The surface this binder covers is a run of loops and an adjoining helix that mixes hydrophobic and acidic side chains. It belongs to a Zn(2)-C6 fungal-type domain-containing protein from Pseudogymnoascus destructans, and the binder is a helical miniprotein of 84 residues.

Target sequence: MSSSRHIKIKECHLLADRIEKNGNLMSPCSSCLHNNQFCIVVAGSHRCSECTHRNSKCNACAPFPTDWEKLRKEEEHLEVEEEAAASQEREAHLCAQEAYARRMPLHKQQKAVKTHGVEMLHRGLKSLDELDEAEEKECREAEVKV

Starting binder: DEFEELFLANKPKMTPKQRRYARKLLRFIAYFKKNLAWHEKRLASGGNSPEMEERIKEYIKELKELIGQAEDIFLKAMRRAQRN

In silico complex, binder last:
Amino acid sequence: MSSSRHIKIKECHLLADRIEKNGNLMSPCSSCLHNNQFCIVVAGSHRCSECTHRNSKCNACAPFPTDWEKLRKEEEHLEVEEEAAASQEREAHLCAQEAYARRMPLHKQQKAVKTHGVEMLHRGLKSLDELDEAEEKECREAEVKV
Amino acid sequence: DEFEELFLANKPKMTPKQRRYARKLLRFIAYFKKNLAWHEKRLASGGNSPEMEERIKEYIKELKELIGQAEDIFLKAMRRAQRN
Repeated sequence: MSSSRHIKIKECHLLADRIEKNGNLMSPCSSCLHNNQFCIVVAGSHRCSECTHRNSKCNACAPFPTDWEKLRKEEEHLEVEEEAAASQEREAHLCAQEAYARRMPLHKQQKAVKTHGVEMLHRGLKSLDELDEAEEKECREAEVKV
Repeated sequence: DEFEELFLANKPKMTPKQRRYARKLLRFIAYFKKNLAWHEKRLASGGNSPEMEERIKEYIKELKELIGQAEDIFLKAMRRAQRN
């Protein structure tokens, strides 16, 4: 009789129970696939819950291949670079629209003057503050559309 | 399947690095789908405690999300290849 062997068996069963309770499901290892058992692992363990219970070798790896984590991080980096390029493109577009507006100031001023004058006559000039608010809104709308 | 067909259609336009990247994505998608199918079959077979059934259902949901992420990344990789 070996009390050391009973202690080791009890330790494996207790550890396996902890892994099963706290771990994550993953693709079945070879042993779990053969026995049609769920494969549950925790970070830092080399064996799934079932293989730990049996005190046997396990070919379970991390829940996901390390190549998947590296690939996902590479994609995140590519997305950040693409967003930065898109932001630069948006800035360039806005700068081009501003340059166009500066190149065509007479046409824009003539249109704004006509609209402003018609609005003042139509509204009966109730207050200068109302007119200032209308001009500010028009400028804001033109900036948004750019 | 449809992703393998899309890979083959874009393969001539890809650099060697892009081909390796796309092949890895196809392997991950296959890995996740095989894992999903196994767990769906085990859930359908029954004989699981209610607690285990909930854990399996949550894992299946996570696998479906991972498959979607991997498929989205693959489609982005194909778009990049077409811009060469």

All structures and binding effects here come from computation, not measurement. Each variant is built on and compared with the reference, the best design so far. Substituted positions are always the binder's.

Is binding diminished in the variant with F to T at position 28?

Prediction: No, it is enhanced, and this variant becomes the reference. On the binder's second helix, F28 lies against target D67, W68 and L71, whereas threonine touches only W68. Lost contacts do not explain a gain, but the ring may be too bulky here.

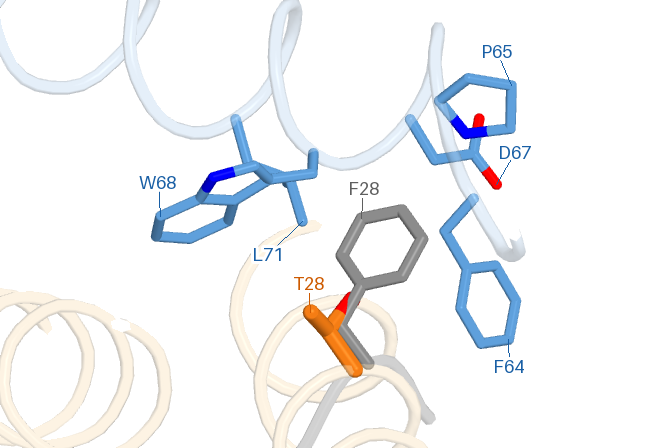
F to T at position 28 near target D67, W68 and L71, with the old side chain gray, the new one orange and target residues blue. The close-ups each come from a single predicted structure, whose polar contacts are dashed; the text goes by what most predictions agree on, which may be fewer bonds.

Does Q to E at position 69 give better affinity than the reference has?

Prediction: No, about equal affinity, so the reference stays. This third-helix residue keeps its contact with target W68 and adds a salt bridge to target R72. The cost of stripping water from the charges may cancel their attraction.

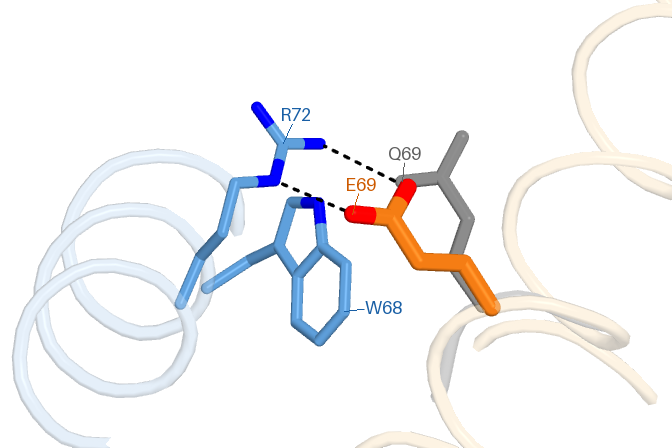
Q to E at position 69, with target W68 and R72.

Give a verdict on N to L at position 35, Y to L at 59 and R to T at 80: tighter, looser or the same binding?

Prediction: Much looser. In the reference, binder N35 touches target S27, binder Y59 lies on target L25 and M26 and hydrogen-bonds to the S27 backbone, and binder R80 pairs with target E75 and E82. The variant cannot be placed reliably, so no single substitution can be blamed.

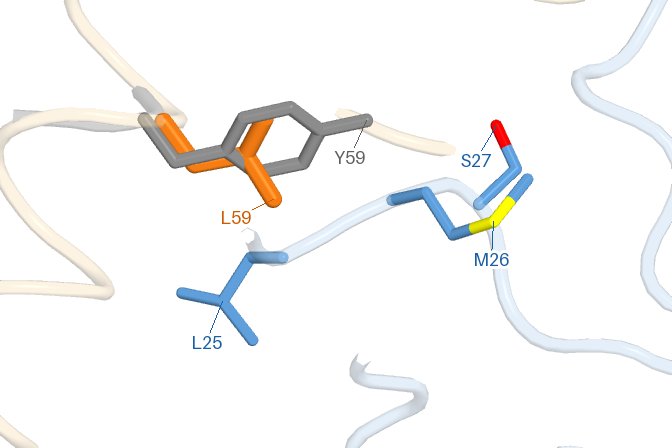
Y to L at position 59 near target L25, M26 and S27, with the variant overlaid on the earlier pose.

Could you say whether I to T at position 73 is likely to hurt the interaction?

Prediction: Yes, it likely hurts. Both side chains reach target W68 and E75 from the third helix. The contacts leave the loss unexplained, though smaller, polar threonine may cover the tryptophan less well.

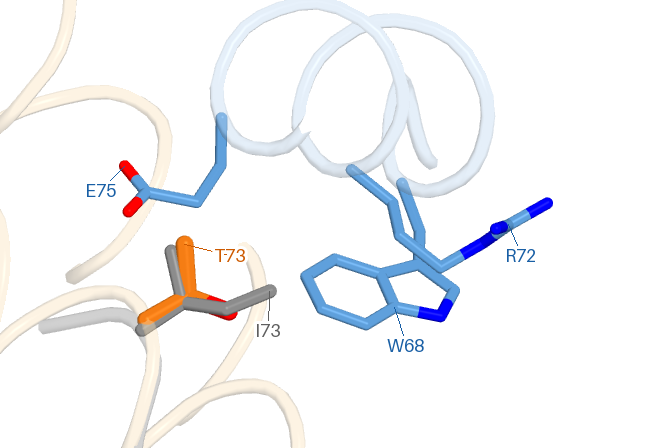
I to T at position 73, with target W68, R72 and E75.

Does A to M at position 70 help or hurt?

Prediction: It hurts greatly. Methionine still meets target W68, but binder F32 loses that residue and binder Y21 loses a hydrogen bond to the backbone of target L71. A long side chain here probably wedges the partners apart.

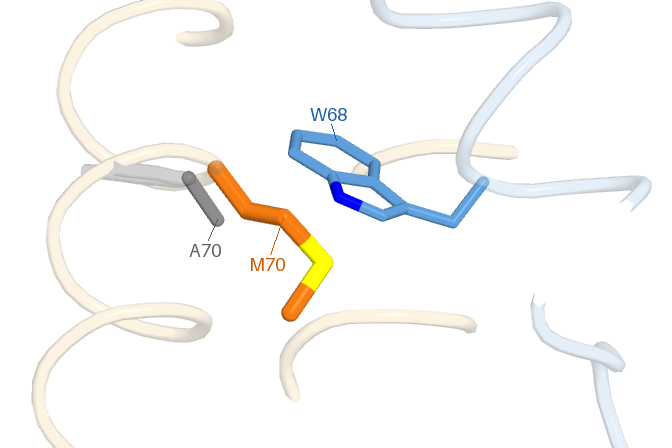
A to M at position 70, with target W68.

Are Y to R at position 21, W to F at 38 and I to A at 56 likely to strengthen binding?

Prediction: Yes, likely, and all three enter the reference. Tyrosine's packing and hydrogen bonding at target E74 and E75 give way to arginine's salt bridges with both. The smaller ring at 38 keeps target P28, L33, N36 and Q37 but leaves target F38, which alanine at 56 still touches. Binder M52 gains target E20 and I40. Charge pairing and a closer fit may both contribute, but the credit cannot be divided.

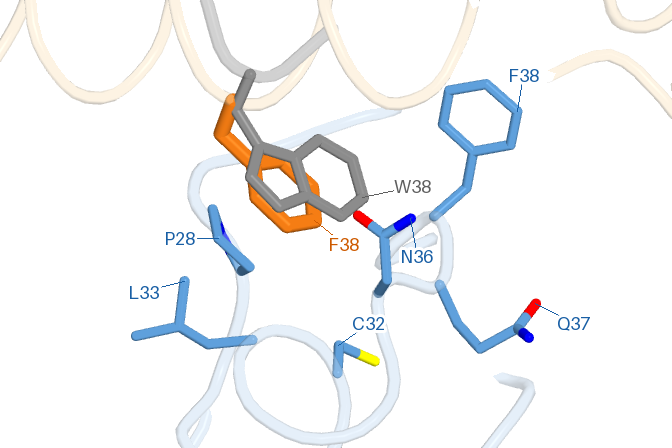
W to F at position 38, with target P28, L33, N36, Q37 and F38.

Is binding diminished with T to F at position 28, A to I at 56 and Y to Q at 59?

Prediction: Yes, greatly diminished. The restored ring spans target F64, D67, W68 and L71, and isoleucine adds target L25, but glutamine gives up target M26. Binder K24 and Y31 also lose packing. Renewed crowding and the missing tyrosine are both plausible causes.

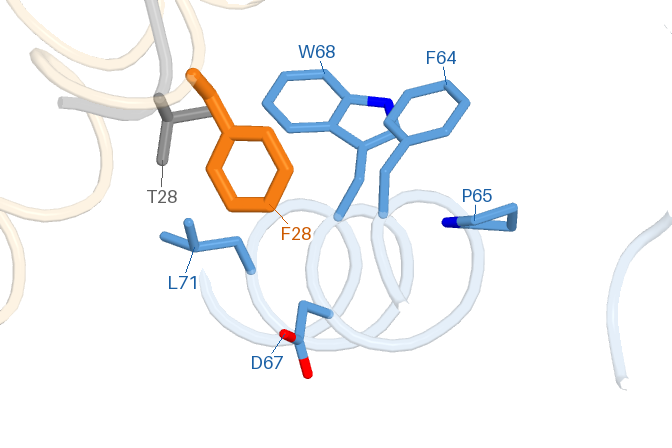
T to F at position 28, with target F64, D67, W68 and L71.

Do F to Y at position 32, N to S at 35 and R to H at 55 improve on the reference's affinity?

Prediction: No, affinity is poorer. Binder F32 rests on target F64, P65 and W68, which tyrosine only grazes. Histidine loses arginine's hydrogen bonds to the backbone of target E20 and G23, probably for lack of reach. Serine's new hydrogen bond to target S27 apparently cannot compensate.

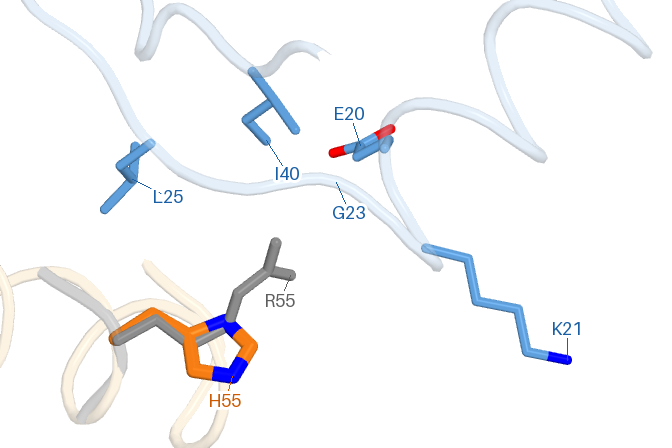
R to H at position 55, with target E20, G23 and L25.

What is the verdict on F to Y at position 38, K to M at 76 and R to Y at 80: tighter, looser or the same?

Prediction: Looser. Tyrosine at 38 trades packing on target N36 and Q37 for hydrogen bonds to the backbone of target C32 and Q37. The other substitutions remove salt bridges to target E75, E79 and E82, leaving a hydrogen bond to E75. Neutral side chains probably suit this acidic stretch less well.

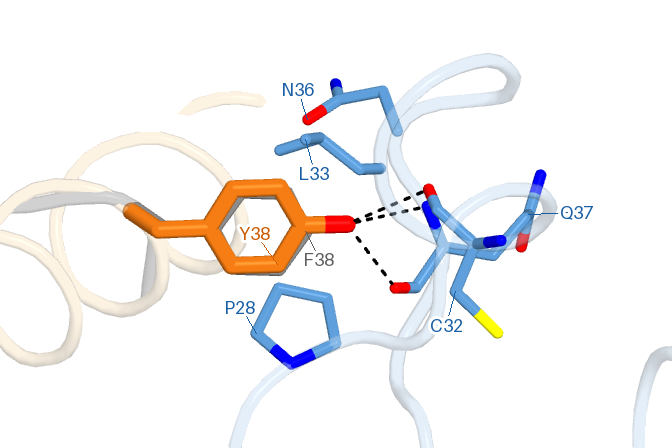
F to Y at position 38, with target P28, C32, L33 and Q37.

Would you expect F to G at position 38 to hurt the interaction?

Prediction: Yes, severely. Glycine holds none of the ring's contacts with target P28, L33, N36 and Q37, and it may also loosen the binder's second helix. This lone substitution suggests that the ring is an anchor.

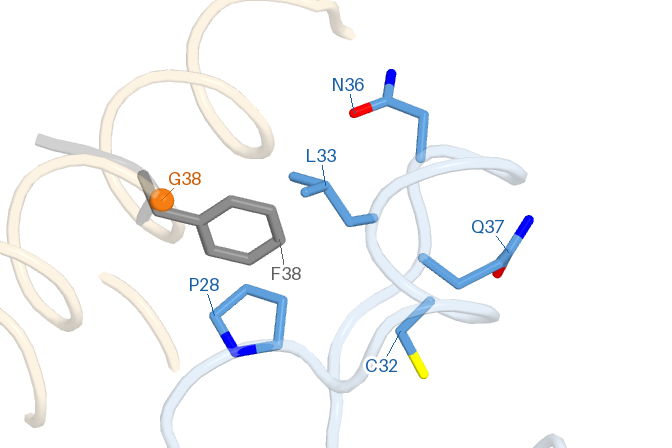
F to G at position 38, with target P28, L33, N36 and Q37.

Do F to L at position 32, F to Y at 38 and I to V at 73 help or hurt?

Prediction: They hurt. Leucine keeps target F64 but loses P65 and W68, tyrosine again exchanges packing for backbone hydrogen bonds, and valine retains target W68 and E75. Thinner hydrophobic coverage may be responsible.

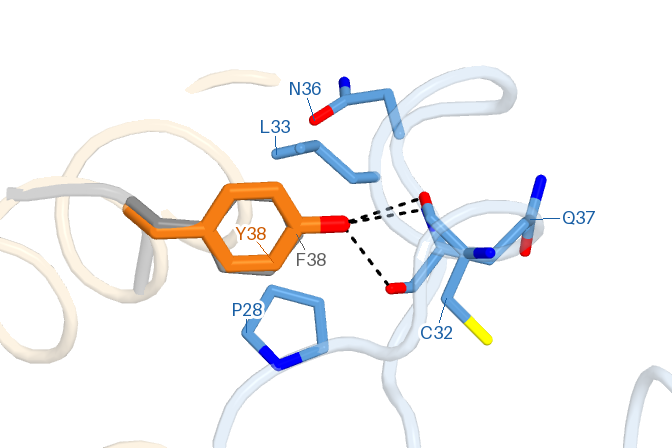
F to Y at position 38, beside target C32, L33, N36 and Q37.

Are R to L at position 27, F to E at 32 and R to K at 80 likely to strengthen binding?

Prediction: No, they probably weaken it greatly. Position 27 loses only a faint contact with target D67. Glutamate brings charge to a hydrophobic patch and scarcely reaches target W68, which binder Q69 and I73 also leave. Lysine, though positive, holds neither of arginine's salt bridges to target E75 and E82.

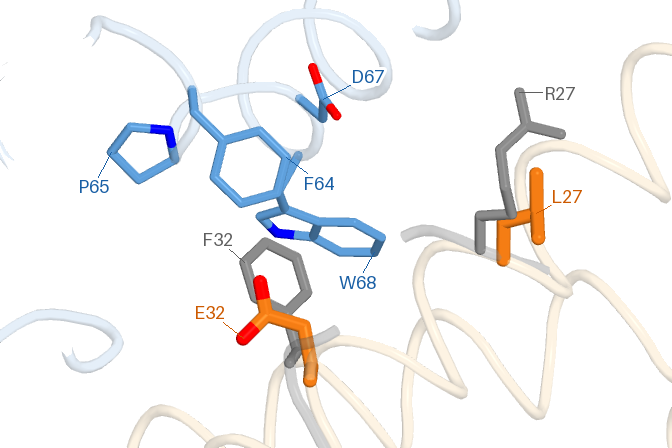
F to E at position 32 and R to L at 27, with target F64, P65, D67 and W68.

Is binding diminished with Y to L at position 31, M to L at 52 and L to F at 66?

Prediction: No, it is about the same, and the reference stays. Position 31 loses target S27, position 52 loses target E20 and I40, and position 66 keeps target F64 and W68. A new hydrogen bond from binder N35 to target S27 may offset the losses.

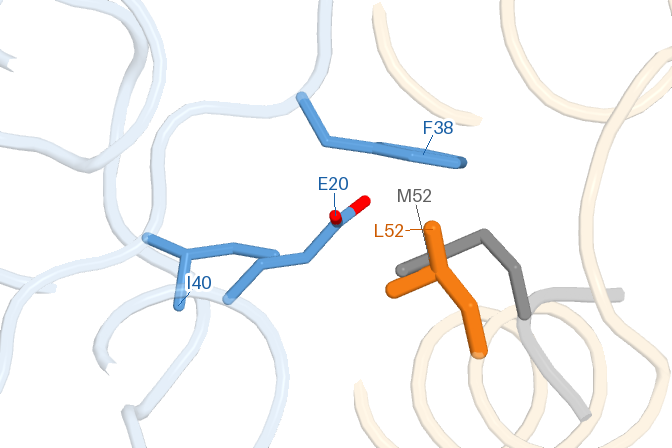
M to L at position 52, with target E20, F38 and I40.

Does Y to L at position 59 give better affinity than the reference has?

Prediction: No, poorer affinity. Leucine keeps target L25 but loses M26, suggesting that hydrophobicity cannot replace the reach of tyrosine's ring along this loop.

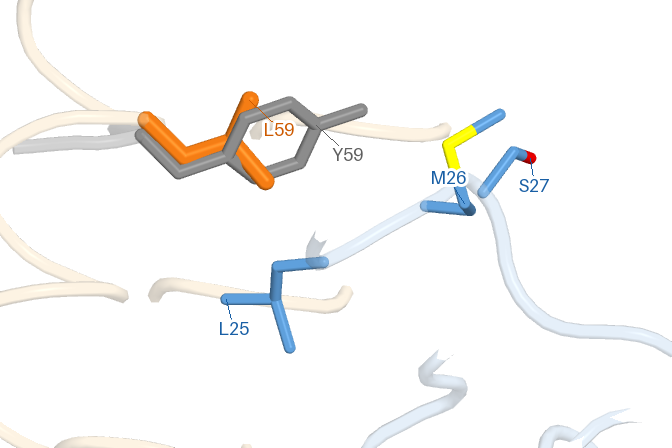
Y to L at position 59, with target L25, M26 and S27.

Give a verdict on R to D at position 21, K to E at 24 and I to T at 73: tighter, looser or the same?

Prediction: About the same, so none is kept. Aspartate forfeits the salt bridges to target E74 and E75, glutamate sits near like-charged target D67, and threonine keeps its contacts. However, binder K17 now pairs with target E74, and the repulsion between binder K24 and target K70 disappears. These shifts may mask the cost that threonine shows alone.

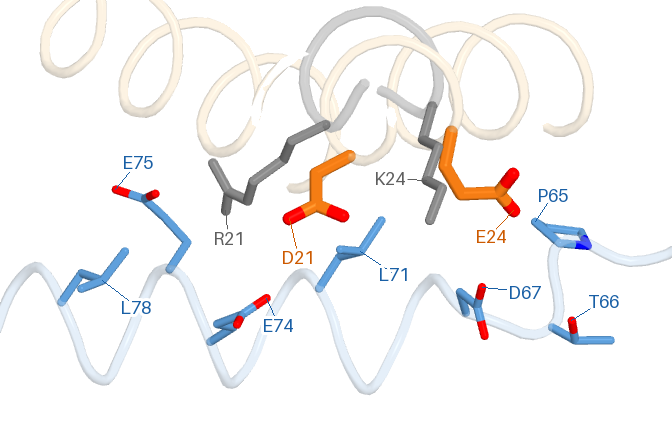
K to E at position 24 and R to D at 21, with target D67, L71, E74 and E75.

Could you say whether Y to V at position 59 is likely to hurt the interaction?

Prediction: Yes, severely. Valine touches target L25 but not M26, and binder M52 loses target E20. Shorter than leucine and less suited to a helix, it probably fills the site even less well.

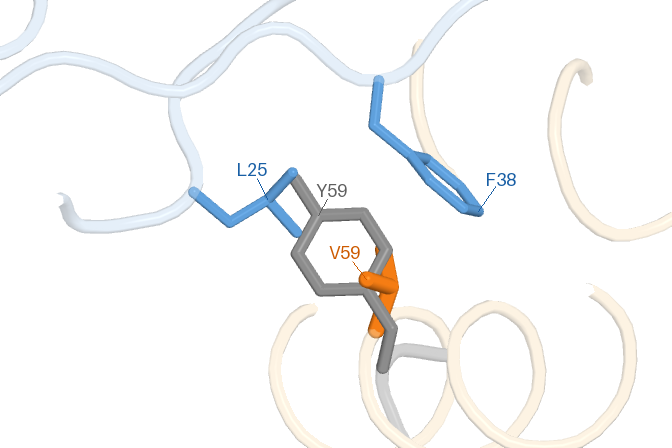
Y to V at position 59 near target L25 and F38, with the old binder overlaid on the new pose.

Do R to E at position 27, N to F at 35 and H to N at 39 help or hurt?

Prediction: They hurt. Phenylalanine extends the contact at target S27 to M26 and P28, but asparagine only brushes target F38, where histidine packs. Glutamate loses the faint contact with target D67. The weakened hold on target F38 may outweigh the added packing.

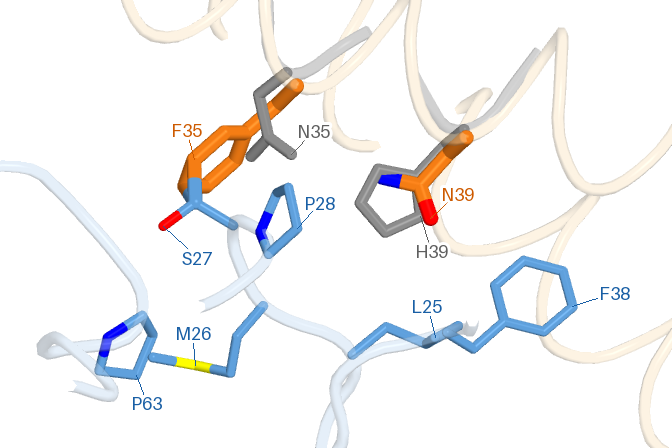
N to F at position 35 and H to N at 39, with target M26, S27, P28 and F38.

Are R to Y at position 27, Y to A at 31 and S to P at 45 likely to strengthen binding?

Prediction: No, they are probably neutral, and the reference stays. Alanine loses target S27 but keeps P65, which binder T28 now also touches. Positions 27 and 45 make at most glancing contacts before and after, so all three seem peripheral.

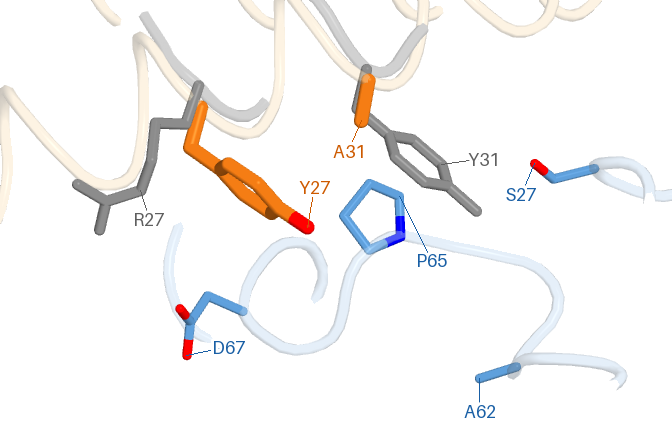
Y to A at position 31 and R to Y at 27, with target S27, P65 and D67.

The best design overall carries Y to R at position 21, F to T at 28, W to F at 38 and I to A at 56. It is predicted to bind far better than the start, with a confidently modelled interface.

Final binder: DEFEELFLANKPKMTPKQRRRARKLLRTIAYFKKNLAFHEKRLASGGNSPEMEERAKEYIKELKELIGQAEDIFLKAMRRAQRN

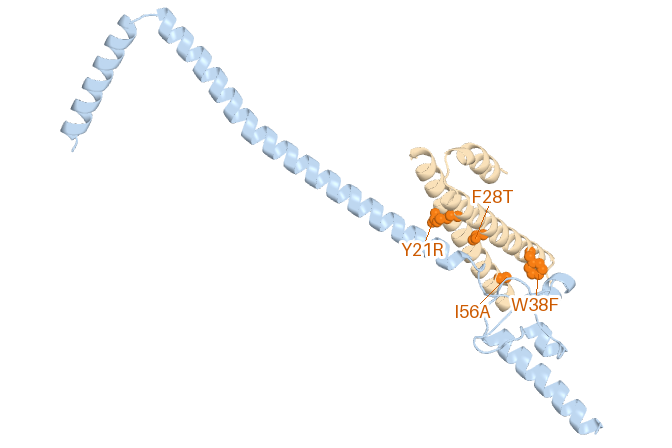
The final complex, with the target pale blue, the binder pale orange and side chains that differ from the start as orange spheres.

The predictions favor a binder with phenylalanine at 38 against target P28 and L33, and tyrosine at 59 across target L25 and M26. Around target W68, they favor small side chains at 28 and 70, isoleucine at 73 and, on evidence from combined substitutions, phenylalanine at 32. Combined substitutions also support arginine at 55 for the target's loop backbone, and positive residues at 76 and 80 for its acidic helix, with arginine at 80. Arginine at 21 suits that helix too but appears replaceable, and position 31 seems tolerant. The changes to avoid are bulk at 28 or 70, loss of the ring at 38 or 59, and probably charge at 32.